# Recognition of UPF0145 protein GX808_05335 by a helical minibinder

The target is UPF0145 protein GX808_05335 from a Syntrophomonadaceae bacterium.

Target sequence: MIITTTQTIENRSIQEYLGLVAGESIMEAHAAKEILNGIANNKDEASEIYKSKMTQARLSAIAEMIAKAEKMGADAIVAIGFNYQVIHDEMLMFATSGTAVKLAESALSM

Starting minibinder, the first working design: HSLKEKIKERFKNPEMRKLAEALLKLAEALKESGSPDNEALYEAAKNLIIEAIENPDMSDEEFEKKADVIVDKFESQ

Folding the sequences together gives this model.
């Protein structure tokens, strides 16, 4: 399966749009507060600490999105995006989304 | 013999094992794209997993920090 943040894949036409796929992961409030403080201060060290504590959540959400697209029989996920949100004051959600598609045969594969 | 089996042997901490397995899943998806950027990310993720397997001295923190760089690059494409 091909994955990309772009809306298209070079040299591969989209044959069918299968629909939205998404993945999400939620962190406890203590980590969410530290993450918010790092972002608000816009410091390189704080930004690095924030991303490091989120690494498992980010990968878990991405893996979930890929698994959903595989279940749909997708050839690719395009237009992948990422979002962070605080929920109920004390939870941070990391979400990823994209569009699951079927690809046409390559024009060069005749 | 698979990287998935080697990950289970290398990472005894369940949280770290899940992290490595998710990184492998991302790497497998990147392998098929054919784009130069995704090929570079695939190689970086694969090489990190192999490095961790071959170097038991690599700490969990070091593995996690290196994995974070790969995910950052993927998100910023």
């Amino acid at each position: 399966m091909i994955i990309t943040t772009t809306q298209t894949i070079e040299n591969r036409s989209i044959q069918e749009y299968l629909g939205l796929v998404a993945g999400e992961s939620i962190m406890e409030a203590h980590a969410a507060k530290e993450i918010l403080n790092g972002i608000a201060n816009n410091k390189d060290e704080a930004s690095e600490i924030y991303k490091s504590k989120m690494t498992q959540a980010r990968l878990s959400a991405i893996a979930e999105m890929i698994a959903k697209a595989e279940k749909m029989g997708a050839d690719a996920i395009v237009a992948i995006g990422f979002n962070y949100q605080v929920i109920h004051d004390e939870m941070l959600m990391f979400a990823t989304s994209g569009t699951a598609v079927k690809l046409a045969e390559s024009a060069l594969s005749m | 013999h698979s990287l998935k089996e080697k990950i289970k042997e290398r990472f005894k901490n369940p949280e770290m094992r899940k992290l490595a397995e998710a990184l492998l899943k991302l790497a497998e998806a990147l392998k098929e794209s054919g784009s130069p950027d995704n090929e570079a990310l695939y190689e970086a993720a694969k090489n990190l997993i192999i490095e961790a397997i071959e170097n038991p001295d690599m700490s969990d923190e070091e593995f996690e920090k290196k994995a974070d760089v790969i995910v950052d690059k993927f998100e910023s494409q």

Every structure and every outcome described here is computed by a structure prediction model; none has been tested at the bench.

## Helices 2 and 4 at the target's helical face

Trial 1 combines L19A + K25E + E32Q + F74Q. In the working design, L19 on binder helix 2 rests against the target's T55, Q56 and L59. K25 lies along A63 and I66 and forms a salt bridge with E70, while the E32 side chain hydrogen-bonds to the backbone of M1. F74, on helix 4, packs against I3, I62 and F82. The variant is predicted to lose a great deal of affinity for the target, and the working design stands. The model finds no reliable placement for it, so there are no new contacts to read. One likely contributor is K25E, which would set a negative charge facing E70, but the four mutations are not separated.

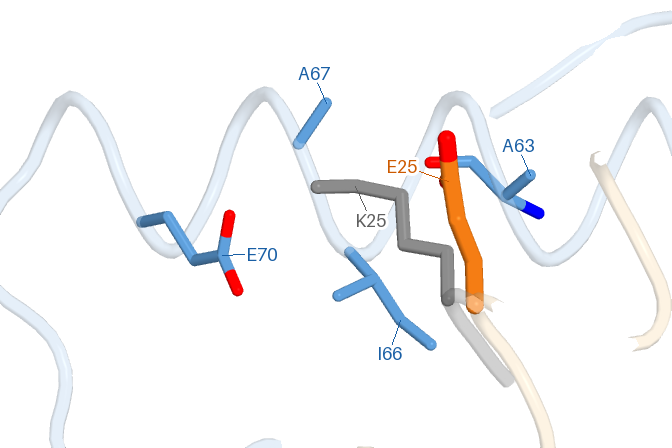
Close-up of K25E with the target's A63, I66, A67 and E70; the old side chain is gray, the new one orange and the target's residues blue. The close-ups each come from a single predicted structure, whose polar contacts are dashed; the discussion ignores those that don't recur across predictions.

Trial 2 takes K18Y + D68E + V71E. K18 has no lasting contact with the target. D68 on helix 4 touches K51 and T55, hydrogen-bonds to T55 and pairs with the positive charge of R58; V71 packs against R58 and L59. If these mutations are made, binding is likely to be much poorer by prediction, and none is kept. The modelled pose is again too uncertain to interpret. A plausible weakness is V71E, which replaces a nonpolar side chain with a charged one beside L59.

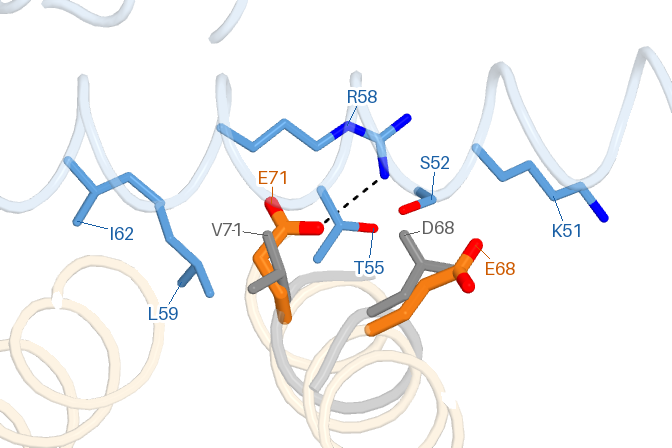
Close-up of D68E and V71E with the target's K51, S52, T55, R58, L59 and I62.

Trial 3 joins L23Y + K25E + A29D, all on helix 2. L23 packs against the target's L59, K25 serves A63, I66 and E70 as before, and A29 sits against I3. Taken alone, this variant may well bind the target far less tightly than the working design, according to the model, and it is set aside. No dependable contacts emerge. The inference is electrostatic: two new acids arrive, one facing E70 and the other beside the nonpolar I3.

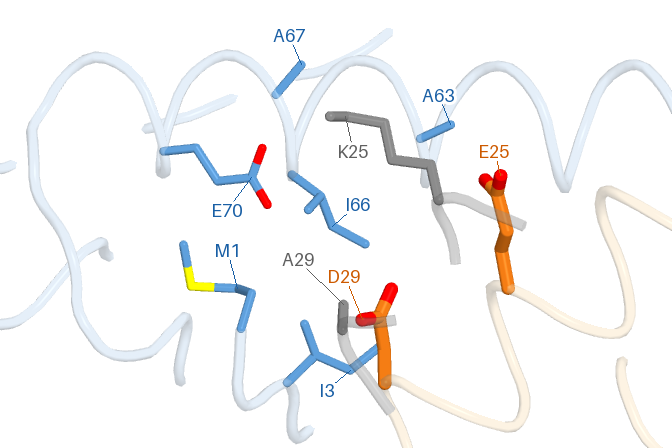
Close-up of A29D and K25E with the target's M1, I3, A63, I66, A67 and E70.

Trial 4 pairs E15R with A67D. Both original residues lie at the margin: E15 makes only light contact with the target's Q56, and A67 only light contact with T55. Note on E15R + A67D: predicted binding goes down, and by a large amount, so the working design is unchanged. The new side chains cannot be placed with confidence. R15 may bring unwelcome positive charge towards the target's K53, but the slight original contacts do not explain so large a drop.

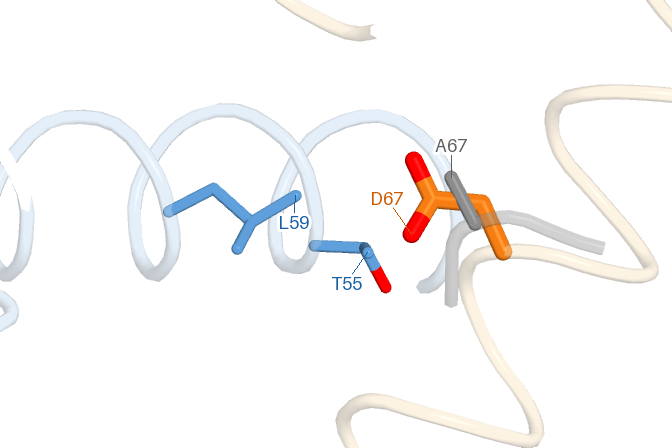
Close-up of A67D with the target's T55 and L59.

## The patch around T55 and L59

Trial 5 tests A67G + D68P, neighbours on helix 4. A67 grazes the target's T55, whereas D68 touches K51 and T55, hydrogen-bonds to T55 and forms a salt bridge with R58. If the pair is engineered into this binder, the target is predicted to find it a looser partner, and the working design stays. The new contacts remain unresolved. Glycine and proline both disfavour helix, so the likely cost is to the helix that carries this part of the interface.

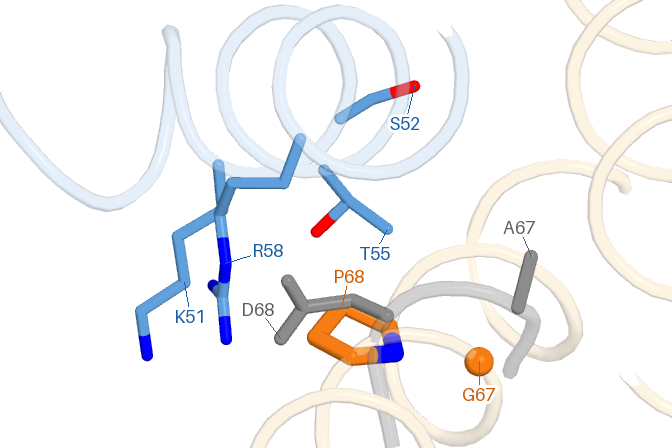
Close-up of D68P and A67G with the target's K51, S52, T55 and R58.

Trial 6 brings together L19A + A22S on helix 2. L19 packs against the target's T55, Q56 and L59; A22 packs against L59. What the variant does to predicted binding, relative to the working design, is improve it, and both mutations are carried forward. A19 keeps only light contact with Q56 and L59, while S22 still packs against L59. Elsewhere, K18 gains a hydrogen bond to S60, and the S33 side chain replaces that of N38 in bonding to the backbone of I3. These contacts do not clearly explain the gain, since the direct effect at position 19 is a loss.

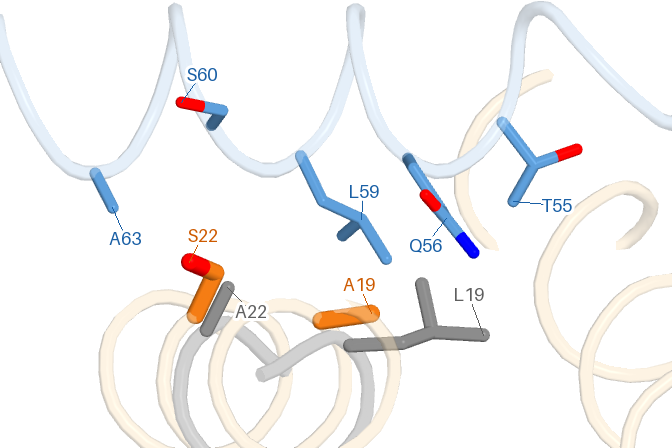
Close-up of A22S and L19A with the target's T55, Q56, L59, S60 and A63.

Trial 7 combines E15D + E64T. E15 touches the target's Q56 lightly, and E64 on helix 4 packs against and hydrogen-bonds to the same residue. The variant is predicted to keep the affinity of the working design, and neither mutation is adopted. D15 forms a salt bridge with K53, and T64 turns to S52, packing and hydrogen-bonding there. N38 regains its bond to the backbone of I3 as S33 loses its own, A29 reaches I66, and E75 leaves F94. Gains and losses appear to offset each other.

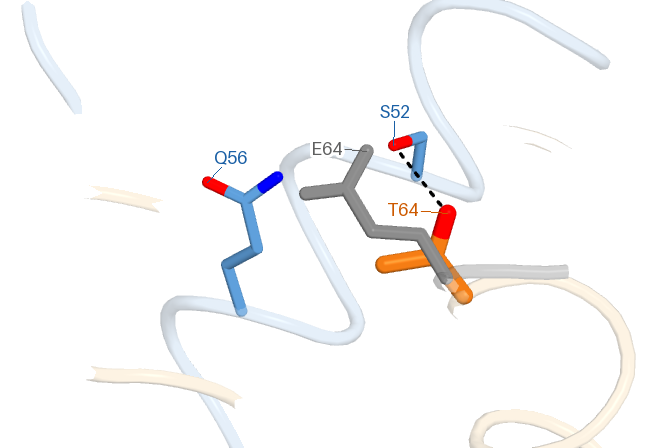
Close-up of E64T with the target's S52 and Q56.

Trial 8 groups L26I + E64T + V71L. L26 lightly touches the target's I3, L59, I62 and I66; E64 packs against and hydrogen-bonds to Q56; V71 packs against R58 and L59. If these mutations are made, binding is likely to be better by prediction, and all three enter the working design. I26 now packs firmly against L59 and I62, T64 against S52, and L71 holds R58 and L59. K25 also reaches A67 and F74 reaches T5, though K18 and S33 lose their hydrogen bonds and E61 lies near the like-charged E48. The better nonpolar contact at position 26 is a plausible contributor.

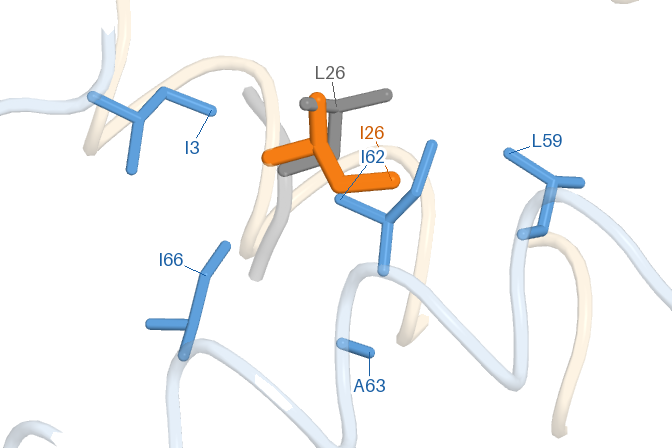
Close-up of L26I with the target's I3, L59, I62, A63 and I66.

## From the helical face to the strands

Trial 9 assembles E15V + E28D + E32T + E75D. E15 lightly touches the target's K53 and Q56, E28 lightly touches M1, and E32 packs against I2. E75 is busier: it pairs with R58, hydrogen-bonds to Y84 and packs against F82 and F94. Taken alone, the variant may well bind the target far less tightly than the working design, the model suggests, and it is not adopted. V15 packs against Q56, D28 loses its contact, the T32 side chain bonds to the backbone of M1, and the backbone of L71 bonds to R58. D75 retains only F82. Aspartate is shorter than glutamate, which may be why the partners of E75 are lost.

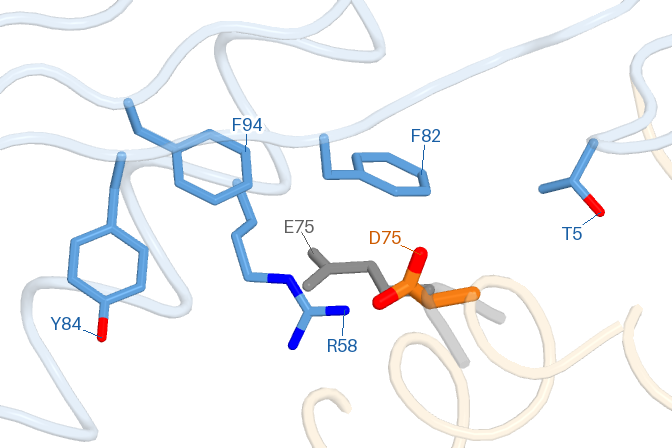
Close-up of E75D with the target's T5, R58, F82, Y84 and F94.

Trial 10 carries E15Y + K25E + E32M + N38H. E15 lightly touches the target's K53 and Q56, K25 packs against A63, I66 and A67 and pairs with E70, E32 packs against I2, and N38 brushes I3 and T4. Note on this combination: predicted binding goes down sharply, and the working design remains. Y15 hydrogen-bonds to the target's E28, M32 packs against M1, and H38 and F74 pack against T4, while E75 loses its bond to Y84. E25 still touches A63 but now lies near E70. That swap of attraction for repulsion is the likeliest fault.

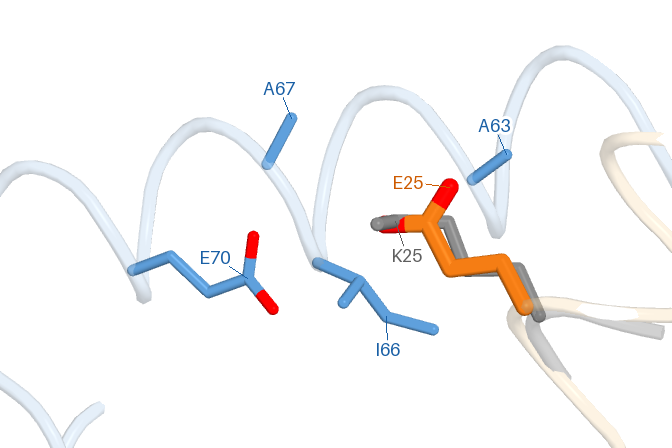
Close-up of K25E with the target's A63, I66, A67 and E70.

Trial 11 introduces L23F + L30Y + D68N + L71F. L23 packs against the target's L59, L30 against I3, and L71 against R58 and L59; D68 hydrogen-bonds to T55 and pairs with R58. If the set is engineered into this binder, the target is predicted to find it a much looser partner, and nothing is carried forward. No trustworthy contacts can be assigned. Three larger aromatic side chains may not fit where leucines did.

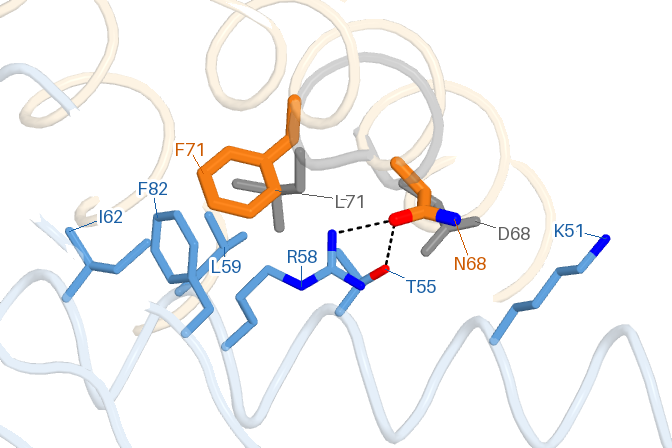
Close-up of L71F and D68N with the target's K51, T55, R58, L59, I62 and F82.

Trial 12 sets E28A + L30K + E32S + F74Y together. E28 lightly touches the target's M1, E32 packs against I2, L30 packs against I3, and F74 packs against I3, T5, I62 and F82. What the variant does to predicted binding, relative to the working design, is reduce it greatly, so it is dropped. Its pose is unresolved. L30K, which would bring a charge to the nonpolar I3, is a reasonable suspect, though not an isolated one.

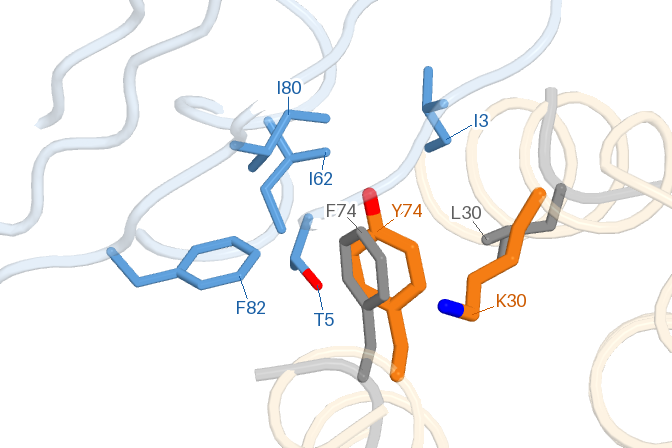
Close-up of F74Y and L30K with the target's I3, T5, I62, I80 and F82.

## Charge and polarity along the margins

Trial 13 unites E15D + A44K + E61L + D68E. E15 lightly touches the target's K53 and Q56, and A44 has no lasting contact. E61 packs against E48 despite their like charges, and D68 hydrogen-bonds to T55 and pairs with R58. The variant is predicted to gain affinity for the target, and all four mutations join the working design. D15 forms a salt bridge with K53, L61 packs against I49, and the N38 side chain bonds to the backbone of I3. E68 packs against T55 without its former polar contacts, and K44 remains uninvolved. Relief of the repulsion between E61 and E48 may contribute.

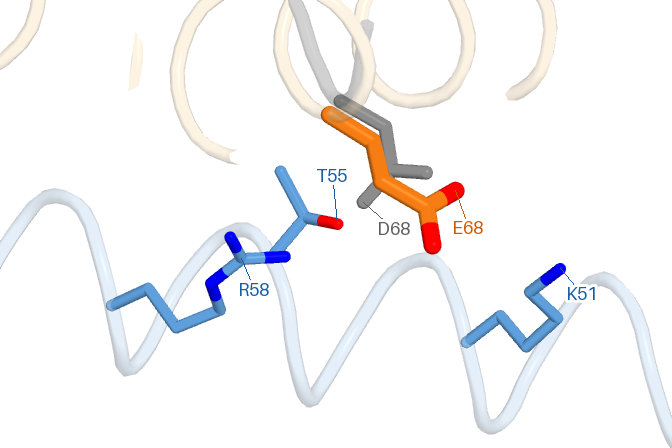
Close-up of D68E with the target's K51, T55 and R58.

Trial 14 makes R17Q + G34T + P36A, at three positions with no steady target contact. If these mutations are made, binding is likely to be comparable by prediction, and the working design is retained. T34 only grazes the target's E10; Q17 and A36 touch nothing lasting. The small effect fits positions that take little part in the interface.

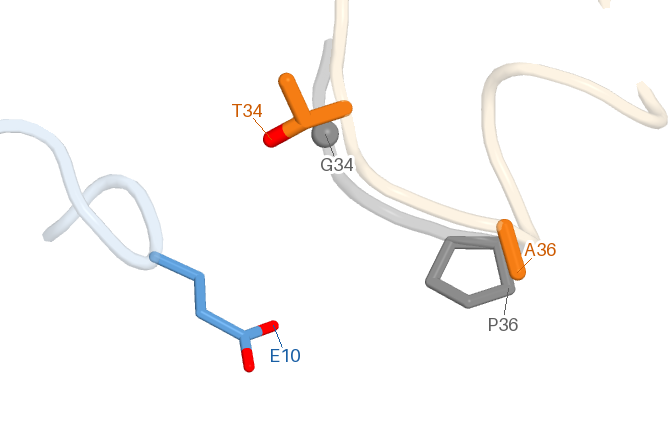
Close-up of G34T and P36A with the target's E10.

Trial 15 pairs K25R with A29Q. K25 packs against the target's A63 and I66 and forms its salt bridge with E70; A29 packs against I3. Taken alone, the variant may well bind the target as tightly as the working design, the model indicates, and it is not adopted. R25 keeps the salt bridge and packs against A67. The Q29 side chain bonds to the backbone of M1 and packs against I3 and I66. Retaining positive charge opposite E70 probably matters here.

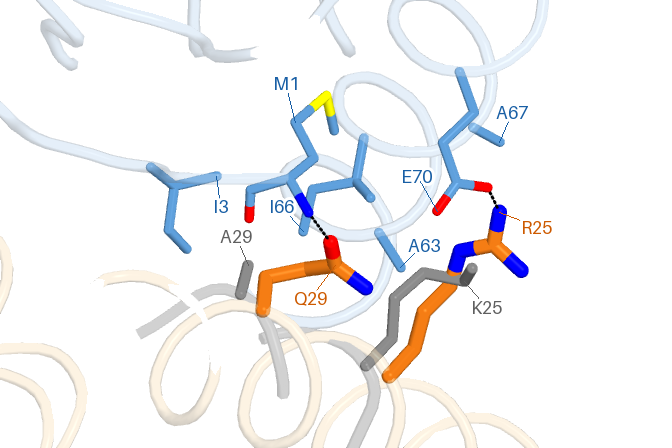
Close-up of K25R and A29Q with the target's M1, I3, A63, I66, A67 and E70.

Trial 16 couples N38L with L61V. The N38 side chain hydrogen-bonds to the backbone of the target's I3, and L61 packs against I49. Note on N38L + L61V: predicted binding stays put, and the working design does too. L38 packs against T4 in place of the hydrogen bond, and V61 packs against E48. Both new side chains are uncharged, so neither adds repulsion.

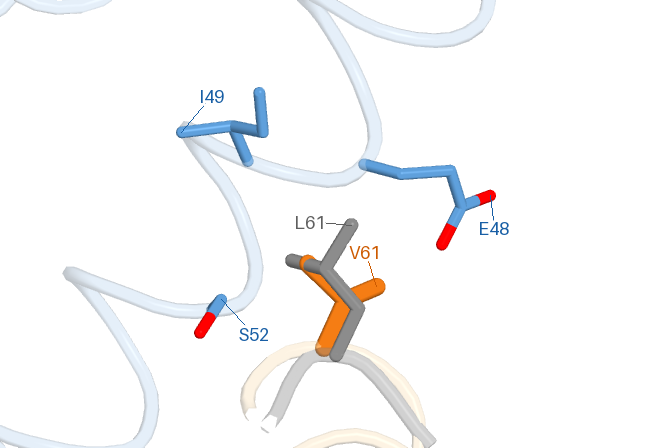
Close-up of L61V with the target's E48, I49 and S52.

Trial 17 gathers D15Y + L23Y + E28K + L71A. D15 pairs with the target's K53, L23 packs against L59, E28 has no lasting contact, and L71 packs against R58 and L59. If the set is engineered into this binder, the target is predicted to find it a far looser partner, and the working design is kept. The new contacts cannot be read. L71A offers less nonpolar surface to L59, a likely but unproven part of the loss.

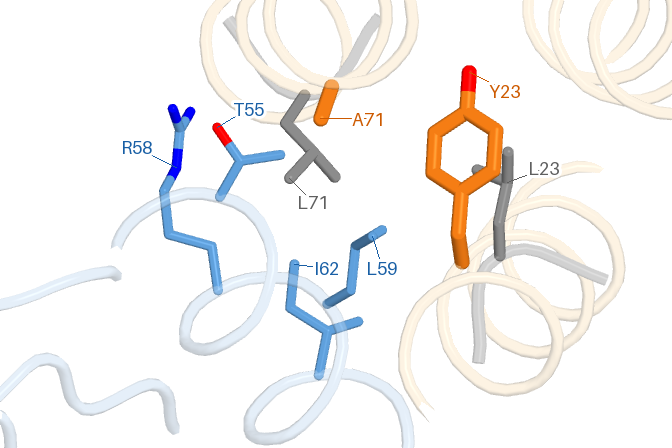
Close-up of L71A and L23Y, with the variant laid onto the earlier design's pose, and the target's T55, R58, L59 and I62.

Trial 18 applies D15E + R17Q + E32K + T64D. D15 pairs with the target's K53, R17 touches nothing lasting, the E32 side chain bonds to the backbone of M1, and T64 packs against S52 and T55 and hydrogen-bonds to S52. What the variant does to predicted binding, relative to the working design, is essentially nothing, and it is not carried forward. E15 only grazes Q56, and K32 packs against I2. D64 hydrogen-bonds to S52 and Q56, K65 pairs with E48, and A29 and I3 bond backbone to backbone. New polar contacts may compensate for those lost.

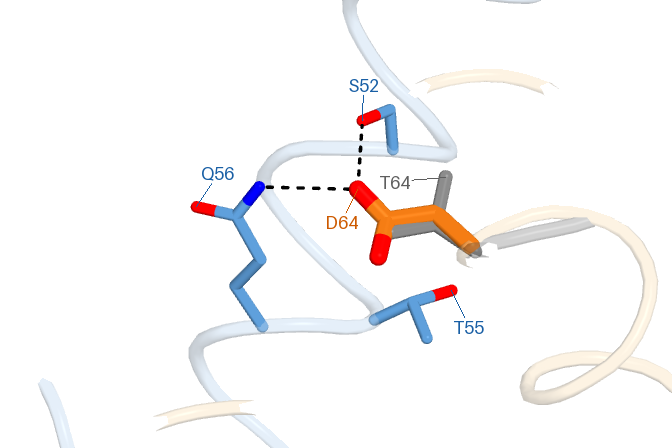
Close-up of T64D with the target's S52, T55 and Q56.

## What this target wants from a binder

The working design left by trial 13 is the best overall, and it is predicted to bind far better than the starting minibinder.

Final sequence: HSLKEKIKERFKNPDMRKAAESLLKIAEALKESGSPDNEALYEKAKNLIIEAIENPDMSDLEFTKKAEVILDKFESQ

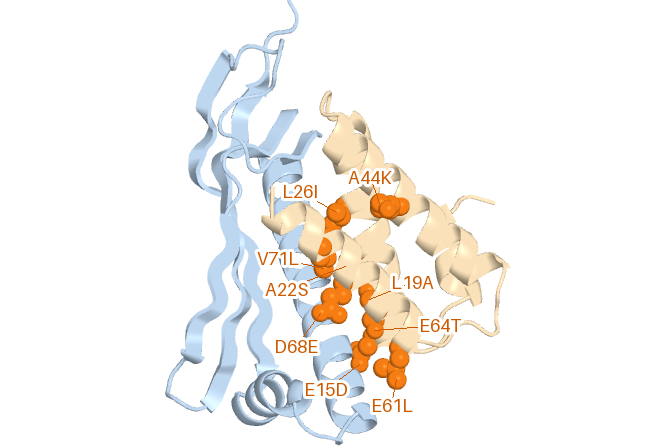
The whole final complex, with the target pale blue, the binder pale orange and the side chains that differ from the start shown as orange spheres.

The predictions favor a nonpolar core on binder helices 2 and 4. L23, I26 and L71 meet the target's L59, L30 meets I3, and F74 meets I3 and F82. Aromatic replacements at 23, polar or charged ones at 30 and 74, and glutamate, phenylalanine or alanine at 71 appear only in variants predicted to be much weaker. Each came with other mutations, so the warning is firm for the combinations and provisional for each position.

Charge needs matching. Position 25 wants a positive side chain opposite E70: arginine is tolerated, while all three combinations containing K25E are predicted to fail badly. E75 serves R58, F82 and Y84, and its one shortening, to aspartate, accompanies a large loss. At 61, a nonpolar residue avoids the like charge of E48.

Other positions are more forgiving. Position 15 can pair with K53 through aspartate, though glutamate appears comparable. Position 64 accepts threonine or aspartate near S52. Position 68 accepts glutamate in the best design, but asparagine and proline occur only in weaker variants. Small residues at 19 and 22 accompany a predicted gain that the contacts do not explain. The N38 hydrogen bond to I3 seems replaceable. What the predictions advise against is reversed charge at 25, charge set against I3 or L59, and helix-disfavouring residues at 67 and 68.